# Minibinder variants against an FCD domain-containing protein from Neiella

Target sequence: MSYQQSERVSAYFVTLHERLLAFYRKVQHGDVDELLRNQTQGYIQAGLVLSVLDKDGARACMEKAHFEVFQQTIDERLEYKQYKLDLLNAIESGDEALLQQPAISRKYRVTQ

Starting binder sequence: MSKEELIKKIVKRLIKLLENDKEGDSYEELKKLIKRVVKEFLKKYGFDVDDYFDEVFKEVVKRLKEELKERINTGEFYFFKELLKESKQ

Here is the predicted structure of the unmutated complex.
Amino acid sequence: MSYQQSERVSAYFVTLHERLLAFYRKVQHGDVDELLRNQTQGYIQAGLVLSVLDKDGARACMEKAHFEVFQQTIDERLEYKQYKLDLLNAIESGDEALLQQPAISRKYRVTQ
Amino acid sequence: MSKEELIKKIVKRLIKLLENDKEGDSYEELKKLIKRVVKEFLKKYGFDVDDYFDEVFKEVVKRLKEELKERINTGEFYFFKELLKESKQ
């Protein structure tokens, strides 16, 4: 890889980081921008196809931007969102006993 | 304002609250949060709370569930979940 390609690779990662931040900031405000998501997914996929980016690098870029916005890892926030969905399912059915029991819910179980 | 428009506003408010805040961290807290927002909006837009609460509450919970499921499975996480899953190998 030439030094000229090194500058193009650096620009790729700057742009990727900016797009990931823009997407996650919209999510933080309740807006899943499908256009921006699809653009960002396509940008990552192009980097993978062209070997500018590998899977570990893509994961690192996503986690870095995600942590800057949410102060959580992607897995932590996904688990928490799944927990909220489980609470909504229980509320809809009227049966709290159907809940999975993450560490947070164990804390509140005693107050019933 | 129509009942449909009211429900959409309630769901939009609750999605924003659930994404930005740590409110509703238990079955009872989330149920109370949803009830509070439903009552607030019914009163604000001139709907009789006693007449509309049960119907609106049920529909709000249903739509919140649908929206959150969509965000988990297709919205913000789908591509990233596939990438992260493969990276664990």

Every structure and outcome here reflects a prediction of the interface rather than a laboratory measurement.

## Variant 1: Leu83Ile

Problem: With the starting binder as the reference, what does Leu83Ile in helix 3 do?

Solution: Predicted binding stays about level, and the reference stands. Leucine packs against the target's Met62, whereas isoleucine meets Gln41 and Ile44 in a shifted pose. One hydrophobic contact appears to compensate for the other.

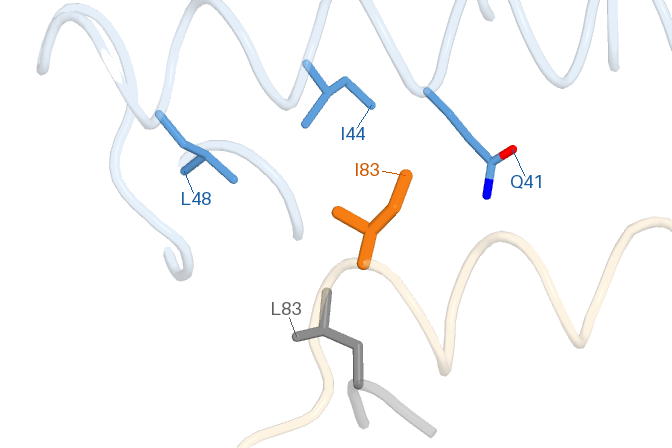
Leu83Ile with the old binder overlaid on the new pose: old side chain gray, new one orange, and target Gln41, Ile44 and Leu48 blue. Throughout, dashed lines are the polar contacts of just the one model drawn; the description keeps to bonds found in a majority of the models.

## Variant 2: Phe80Leu/Leu84Arg

Problem: How does Phe80Leu/Leu84Arg, in helix 3, compare with the reference?

Solution: The pair is expected to enhance affinity and becomes the reference. Position 80 leaves the target's Leu20, Phe23 and Met62 for Arg59 and Ile74, where Leu84 previously packed. Arg84 gives up that packing and a backbone hydrogen bond to Arg59, but forms a salt bridge with target Asp75, despite lying near the like-charged Arg59. The binder's Ile15 and Tyr78 also gain contacts. Repacking and charge pairing may both help, but neither mutation can be credited alone.

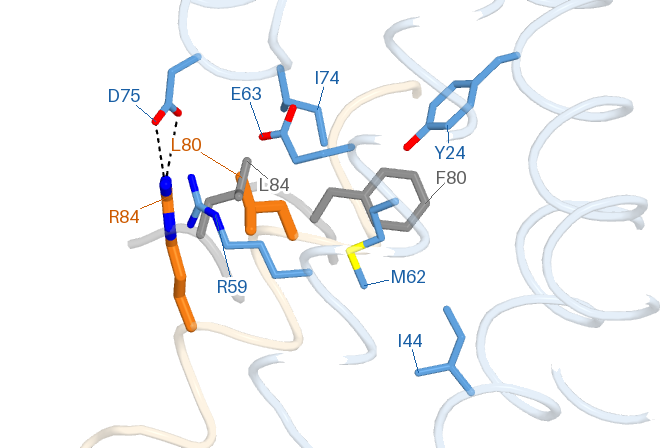
Phe80Leu/Leu84Arg near target Arg59, Met62, Ile74 and Asp75.

## Variant 3: Glu76Asn

Problem: What follows from Glu76Asn, which removes a negative charge from helix 3?

Solution: This variant is predicted to bind worse and is dropped. Glutamate packs against the target's Val27 and Lys81 and forms salt bridges with Arg77 and Lys81. The shorter, neutral asparagine finds no lasting partner. Binder residues 79 and 82 gain backbone hydrogen bonds as the pose changes, but these apparently cannot replace the charge pairing.

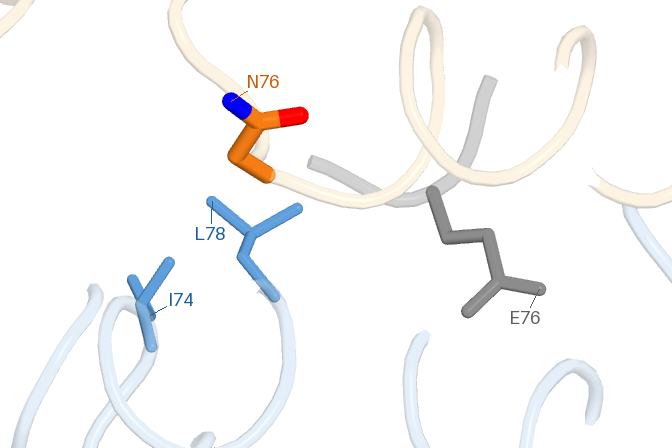
Glu76Asn near target Ile74 and Leu78, with the old binder overlaid on the new pose.

## Variant 4: Arg63Tyr/Phe79Ile

Problem: What is the effect of Arg63Tyr/Phe79Ile, both in helix 3?

Solution: Expected affinity hardly moves, so neither mutation is kept. Position 63 makes no persistent target contact with either side chain. In the reference, Phe79 lies among the target's Leu20, Phe23, Arg37, Thr40, Gln41, Ile44 and Met62. The smaller isoleucine retains Arg37, Thr40, Gln41 and Met62. Binder Leu83 also loses packing, while Glu76 reaches target Phe23 and Gly75 hydrogen-bonds to target Arg37, perhaps offsetting the losses.

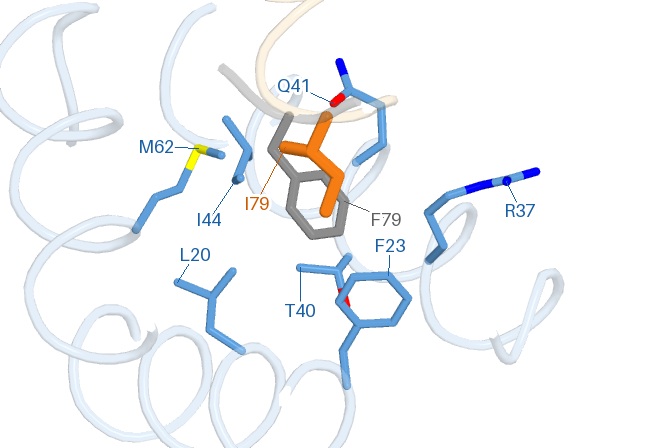
Phe79Ile among target Leu20, Phe23, Arg37, Thr40, Gln41, Ile44 and Met62.

## Variant 5: Leu18Met/Glu82Val

Problem: How does the binder fare with Leu18Met/Glu82Val, in helices 1 and 3?

Solution: By the model, it is about as likely to bind, and the reference stays. Methionine rests on the target's Lys84 as leucine does, and valine takes over glutamate's packing on Gln41. Glu82 has no salt bridge to lose, which may explain why its charge seems dispensable.

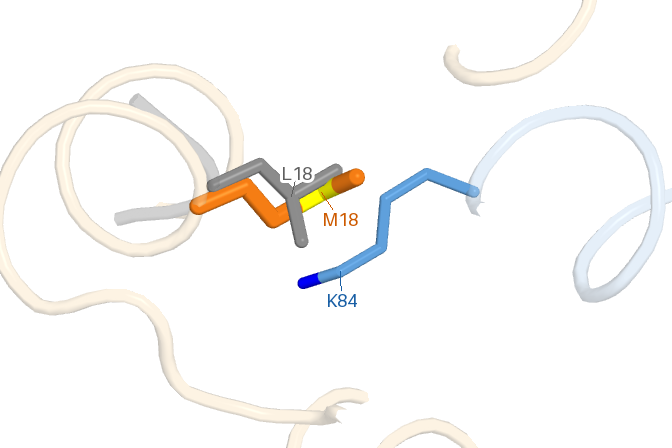
Leu18Met beside target Lys84.

## Variant 6: Leu64Phe

Problem: What happens when Leu64Phe puts an aromatic ring in helix 3?

Solution: The prediction is essentially unchanged, and the mutation is set aside. Both side chains pack against the target's Leu88. The larger ring finds no further partner, so leucine seems sufficient here.

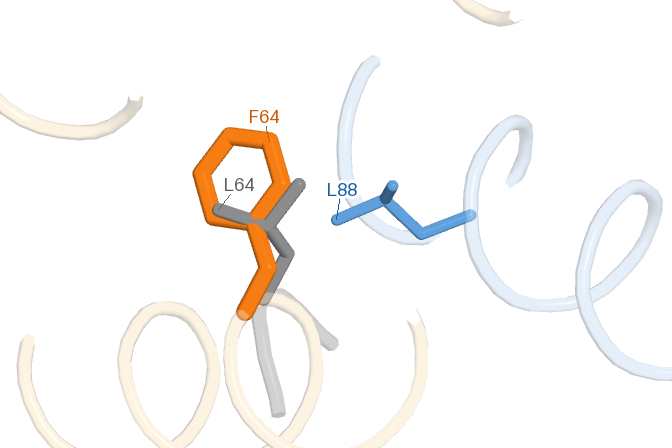
Leu64Phe beside target Leu88.

## Variant 7: Phe79Leu

Problem: How does Phe79Leu in helix 3 affect predicted binding?

Solution: It is expected to reduce affinity, so Phe79 stays. Leucine keeps the target's Leu20, Phe23 and Thr40, adds Tyr24 and makes a backbone hydrogen bond to Gln41, but no longer packs on Arg37, Gln41, Ile44 or Met62. Contacts from binder Arg71, Glu76 and Tyr78 also rearrange. Losing the ring is an incomplete explanation, since isoleucine is tolerated alongside Arg63Tyr. Isoleucine preserves the packing on Arg37, Gln41 and Met62, suggesting that side-chain shape and placement matter.

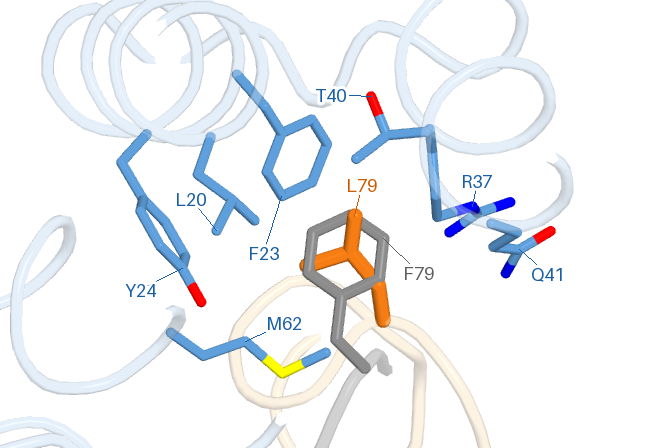
Phe79Leu among target Leu20, Phe23, Tyr24, Arg37, Thr40, Gln41 and Met62.

## Variant 8: Ser87Asp

Problem: What does Ser87Asp do near the binder's C-terminus?

Solution: Predicted affinity is much the same, and the reference holds. Serine only grazes the target's Lys55, while aspartate forms a salt bridge with it. A charge pair near a chain end may gain little over the interactions both groups would have with water.

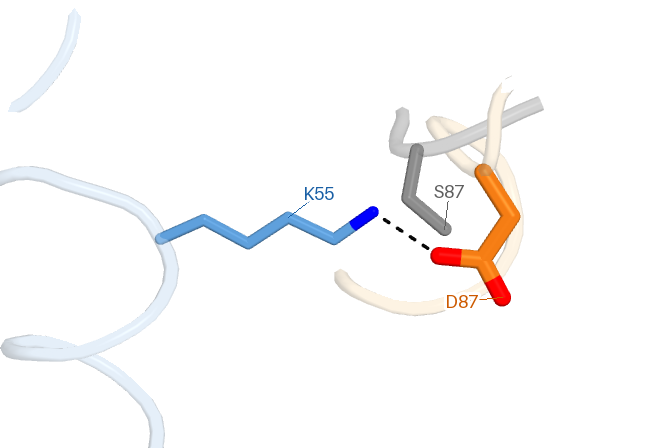
Ser87Asp beside target Lys55.

## Variant 9: Glu70Tyr

Problem: How does Glu70Tyr in helix 3 compare with the reference?

Solution: The model makes this variant more likely to bind, and it becomes the reference, retaining Phe80Leu/Leu84Arg. Glutamate has no stable target contact, whereas tyrosine packs on the target's Val32 and hydrogen-bonds to Glu34. A ring tipped with a hydroxyl suits adjacent nonpolar and acidic residues, and this added grip probably outweighs the lost contact between binder Ile15 and target Gly30.

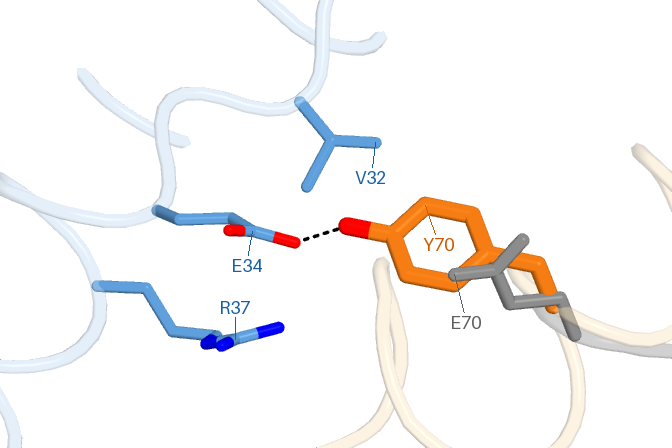
Glu70Tyr near target Val32, Glu34 and Arg37.

## Variant 10: Lys31Val

Problem: What comes of Lys31Val in helix 2?

Solution: No clear change in affinity is predicted, and Lys31 stays. Either residue packs against the target's Ile91. Lysine's hydrocarbon stem presumably already provides the nonpolar surface that valine offers.

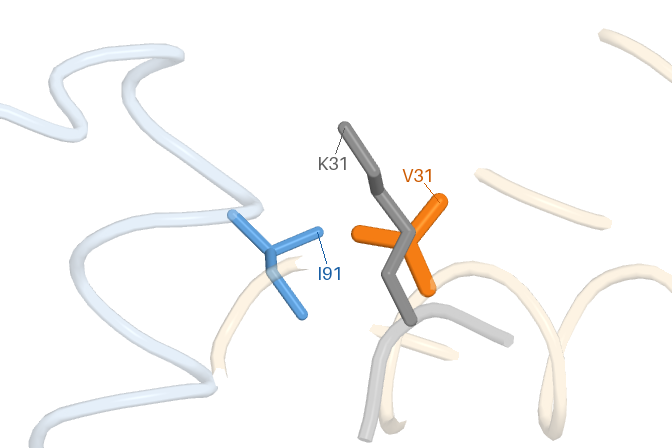
Lys31Val beside target Ile91.

## Variant 11: Glu76Asn/Leu80Tyr

Problem: What is the combined effect of Glu76Asn/Leu80Tyr in helix 3?

Solution: The combination is predicted to bind worse and is discarded. Asn76 hydrogen-bonds to the target's Tyr24, but the salt bridges to Arg77 and Lys81 disappear. Tyr80 keeps leucine's packing on target Arg59 and Ile74, adds Met62 and hydrogen-bonds to Glu63. Given Variant 3, losing Glu76 is the likelier cause, and tyrosine does not make up for it.

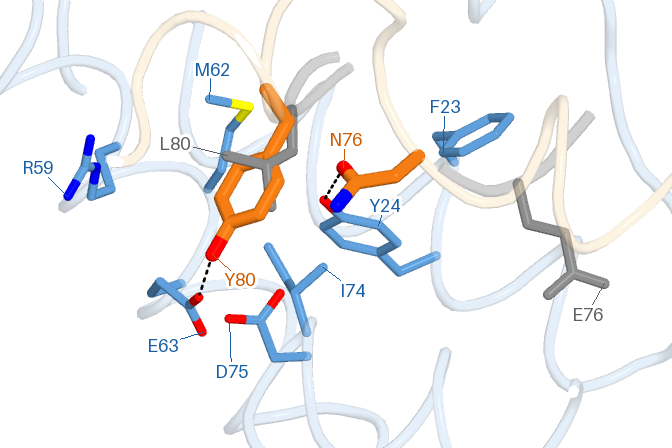
Glu76Asn/Leu80Tyr near target Tyr24, Arg59, Met62, Glu63 and Ile74.

## Variant 12: Thr74Asn

Problem: How does the polar swap Thr74Asn in helix 3 fare?

Solution: Modelled binding is comparable, leaving the reference in place. Thr74 makes a backbone hydrogen bond to the target's Arg37, which Asn74 merely brushes. Binder Leu68 gains packing on target Lys81, so the lost bond may be either minor or compensated.

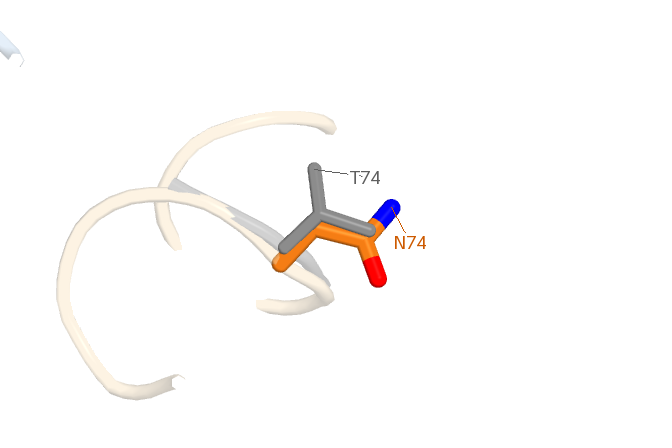
Thr74Asn, with no target residue close enough to be drawn.

## Variant 13: Ile72Lys

Problem: What happens when Ile72Lys adds a positive charge to helix 3?

Solution: Affinity is expected to fall, so Ile72 stays. Isoleucine nestles among the target's Leu78, Lys81 and Leu85, whereas lysine packs on and hydrogen-bonds to Gln82. The salt bridge from binder Arg84 to target Asp75 also disappears, along with contacts from binder Thr74 and Leu80. A flexible, charged side chain probably suits this patch of leucines and a lysine poorly.

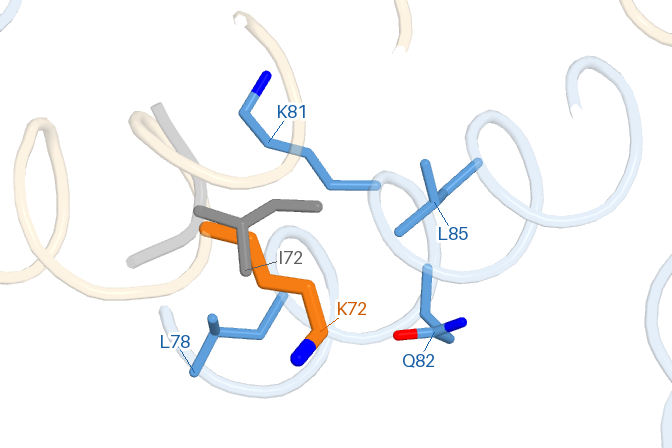
Ile72Lys near target Leu78, Lys81, Gln82 and Leu85.

## Variant 14: Leu80Tyr

Problem: What does Leu80Tyr do on its own?

Solution: It is predicted to bind about as well as the reference and is not carried forward. Tyrosine again preserves leucine's packing on the target's Arg59 and Ile74, reaches Met62 and hydrogen-bonds to Glu63. The contacts do not explain why these additions bring no benefit. The result does support attributing Variant 11's decline to Glu76Asn.

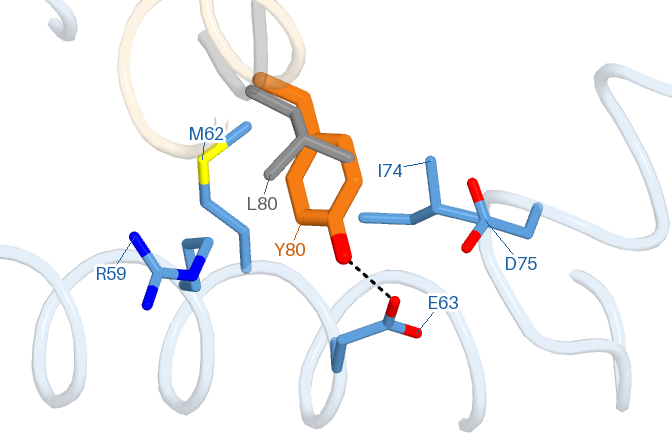
Leu80Tyr near target Arg59, Met62, Glu63, Ile74 and Asp75.

## Variant 15: Arg71His

Problem: How does the binder respond to Arg71His in helix 3?

Solution: It is less likely to bind, by the model, and Arg71 is retained. Arginine packs on the target's Val32 and hydrogen-bonds to the backbone of Gly30. Histidine keeps the packing but loses the bond, probably for lack of reach. Binder Leu80 also loses contact with target Ile74, which may contribute.

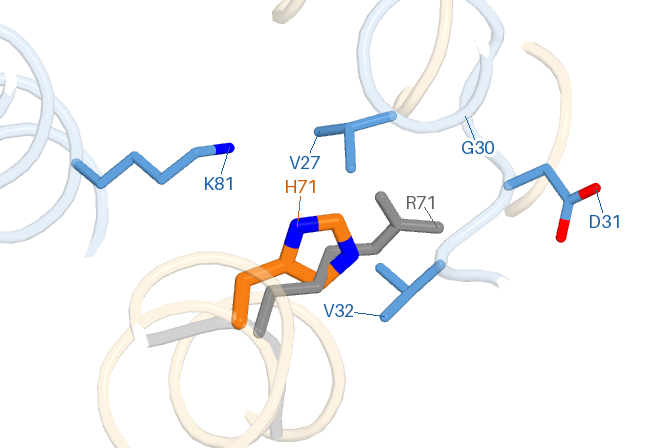
Arg71His near target Val27, Gly30, Asp31, Val32 and Lys81.

## Variant 16: Ile72Lys/Glu76Asn

Problem: What results from combining Ile72Lys/Glu76Asn?

Solution: Together they are expected to reduce affinity, and the reference is kept. Lys72 retains the target's Leu78 and hydrogen-bonds to Gln82, but leaves Lys81 and Leu85. Asn76 trades the salt bridges for a hydrogen bond to target Arg59 and a backbone one to Arg37. In this altered pose, binder Phe77 loses target Ile74 and Arg77. Each mutation is unfavorable alone, and the new polar contacts apparently cannot rescue the pair.

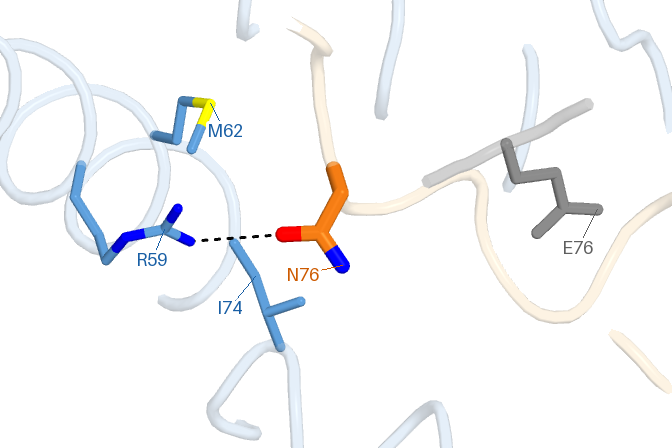
Glu76Asn near target Arg59, Met62 and Ile74, with the old binder overlaid on the new pose.

## Variant 17: Leu64Phe

Problem: How does Leu64Phe behave now that the reference contains Tyr70?

Solution: Predicted binding again holds steady, and Leu64 stays. The target's Leu88 remains the partner of either side chain, with only small packing changes at binder Leu18 and Lys65. Extra bulk seems tolerated but unrewarded in both backgrounds.

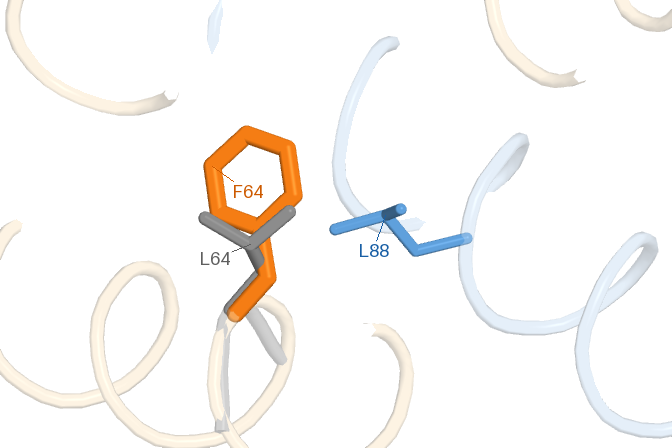
Leu64Phe next to target Leu88.

## Variant 18: Leu83Ile

Problem: What does Leu83Ile do in the current reference?

Solution: Expected affinity is similar, so the mutation is not adopted. Both isomers pack against the target's Lys55, Ala58, Arg59 and Met62. Binder Arg84 no longer sits near the like-charged Arg59, without evident gain. As in Variant 1, either branching pattern seems to serve.

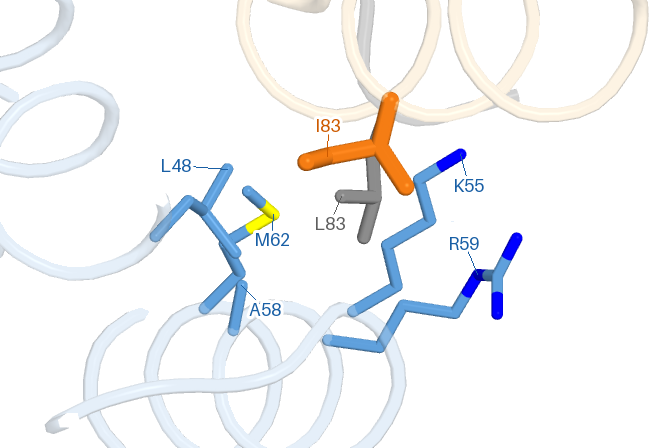
Leu83Ile near target Leu48, Lys55, Ala58, Arg59 and Met62.

## The final design

The best design is Variant 9, carrying Glu70Tyr/Phe80Leu/Leu84Arg. It is predicted to bind far better than the starting binder, and its interface is modelled with confidence.

Final binder sequence: MSKEELIKKIVKRLIKLLENDKEGDSYEELKKLIKRVVKEFLKKYGFDVDDYFDEVFKEVVKRLKEELKYRINTGEFYFLKELRKESKQ

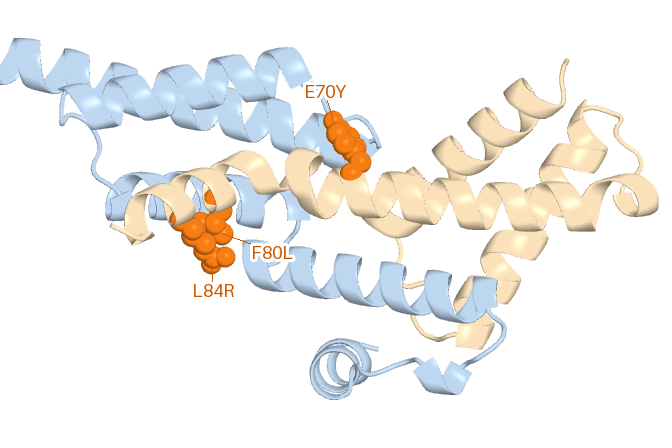
The final complex, with the target pale blue, the binder pale orange and the side chains that differ from the start as orange spheres.

## What this target wants from a binder

The predictions favor hydrophobic packing along helix 3, supported by well-placed polar groups. Binder Ile72 fits against target Leu78 and Leu85, and binder Phe79 spans the surface from target Leu20 and Phe23 to Arg37 and Met62. Binder Glu76 supplies a negative charge for target Arg77 and Lys81, Arg71 reaches the backbone of target Gly30, and Tyr70 engages target Val32 and Glu34. Leu80 and Arg84 are favored as a pair, meeting target Ile74 and Asp75 respectively.

Other modelled contacts persist but go untested. Binder Glu19 also pairs with target Arg77 and Lys81, and Asp25 with target Lys84, while binder Tyr27, Leu30, Phe57 and Leu68 cover the hydrophobic stretch from target Leu85 to Ile91.

Binder positions 18, 31, 64, 82 and 83 tolerate the nonpolar replacements tried, and neither a salt bridge from 87 nor a hydrogen bond from 80 raises predicted affinity. The predictions argue against neutralizing the binder's Glu76 to asparagine, putting lysine in place of Ile72, shortening Arg71 to histidine, or replacing Phe79 with leucine.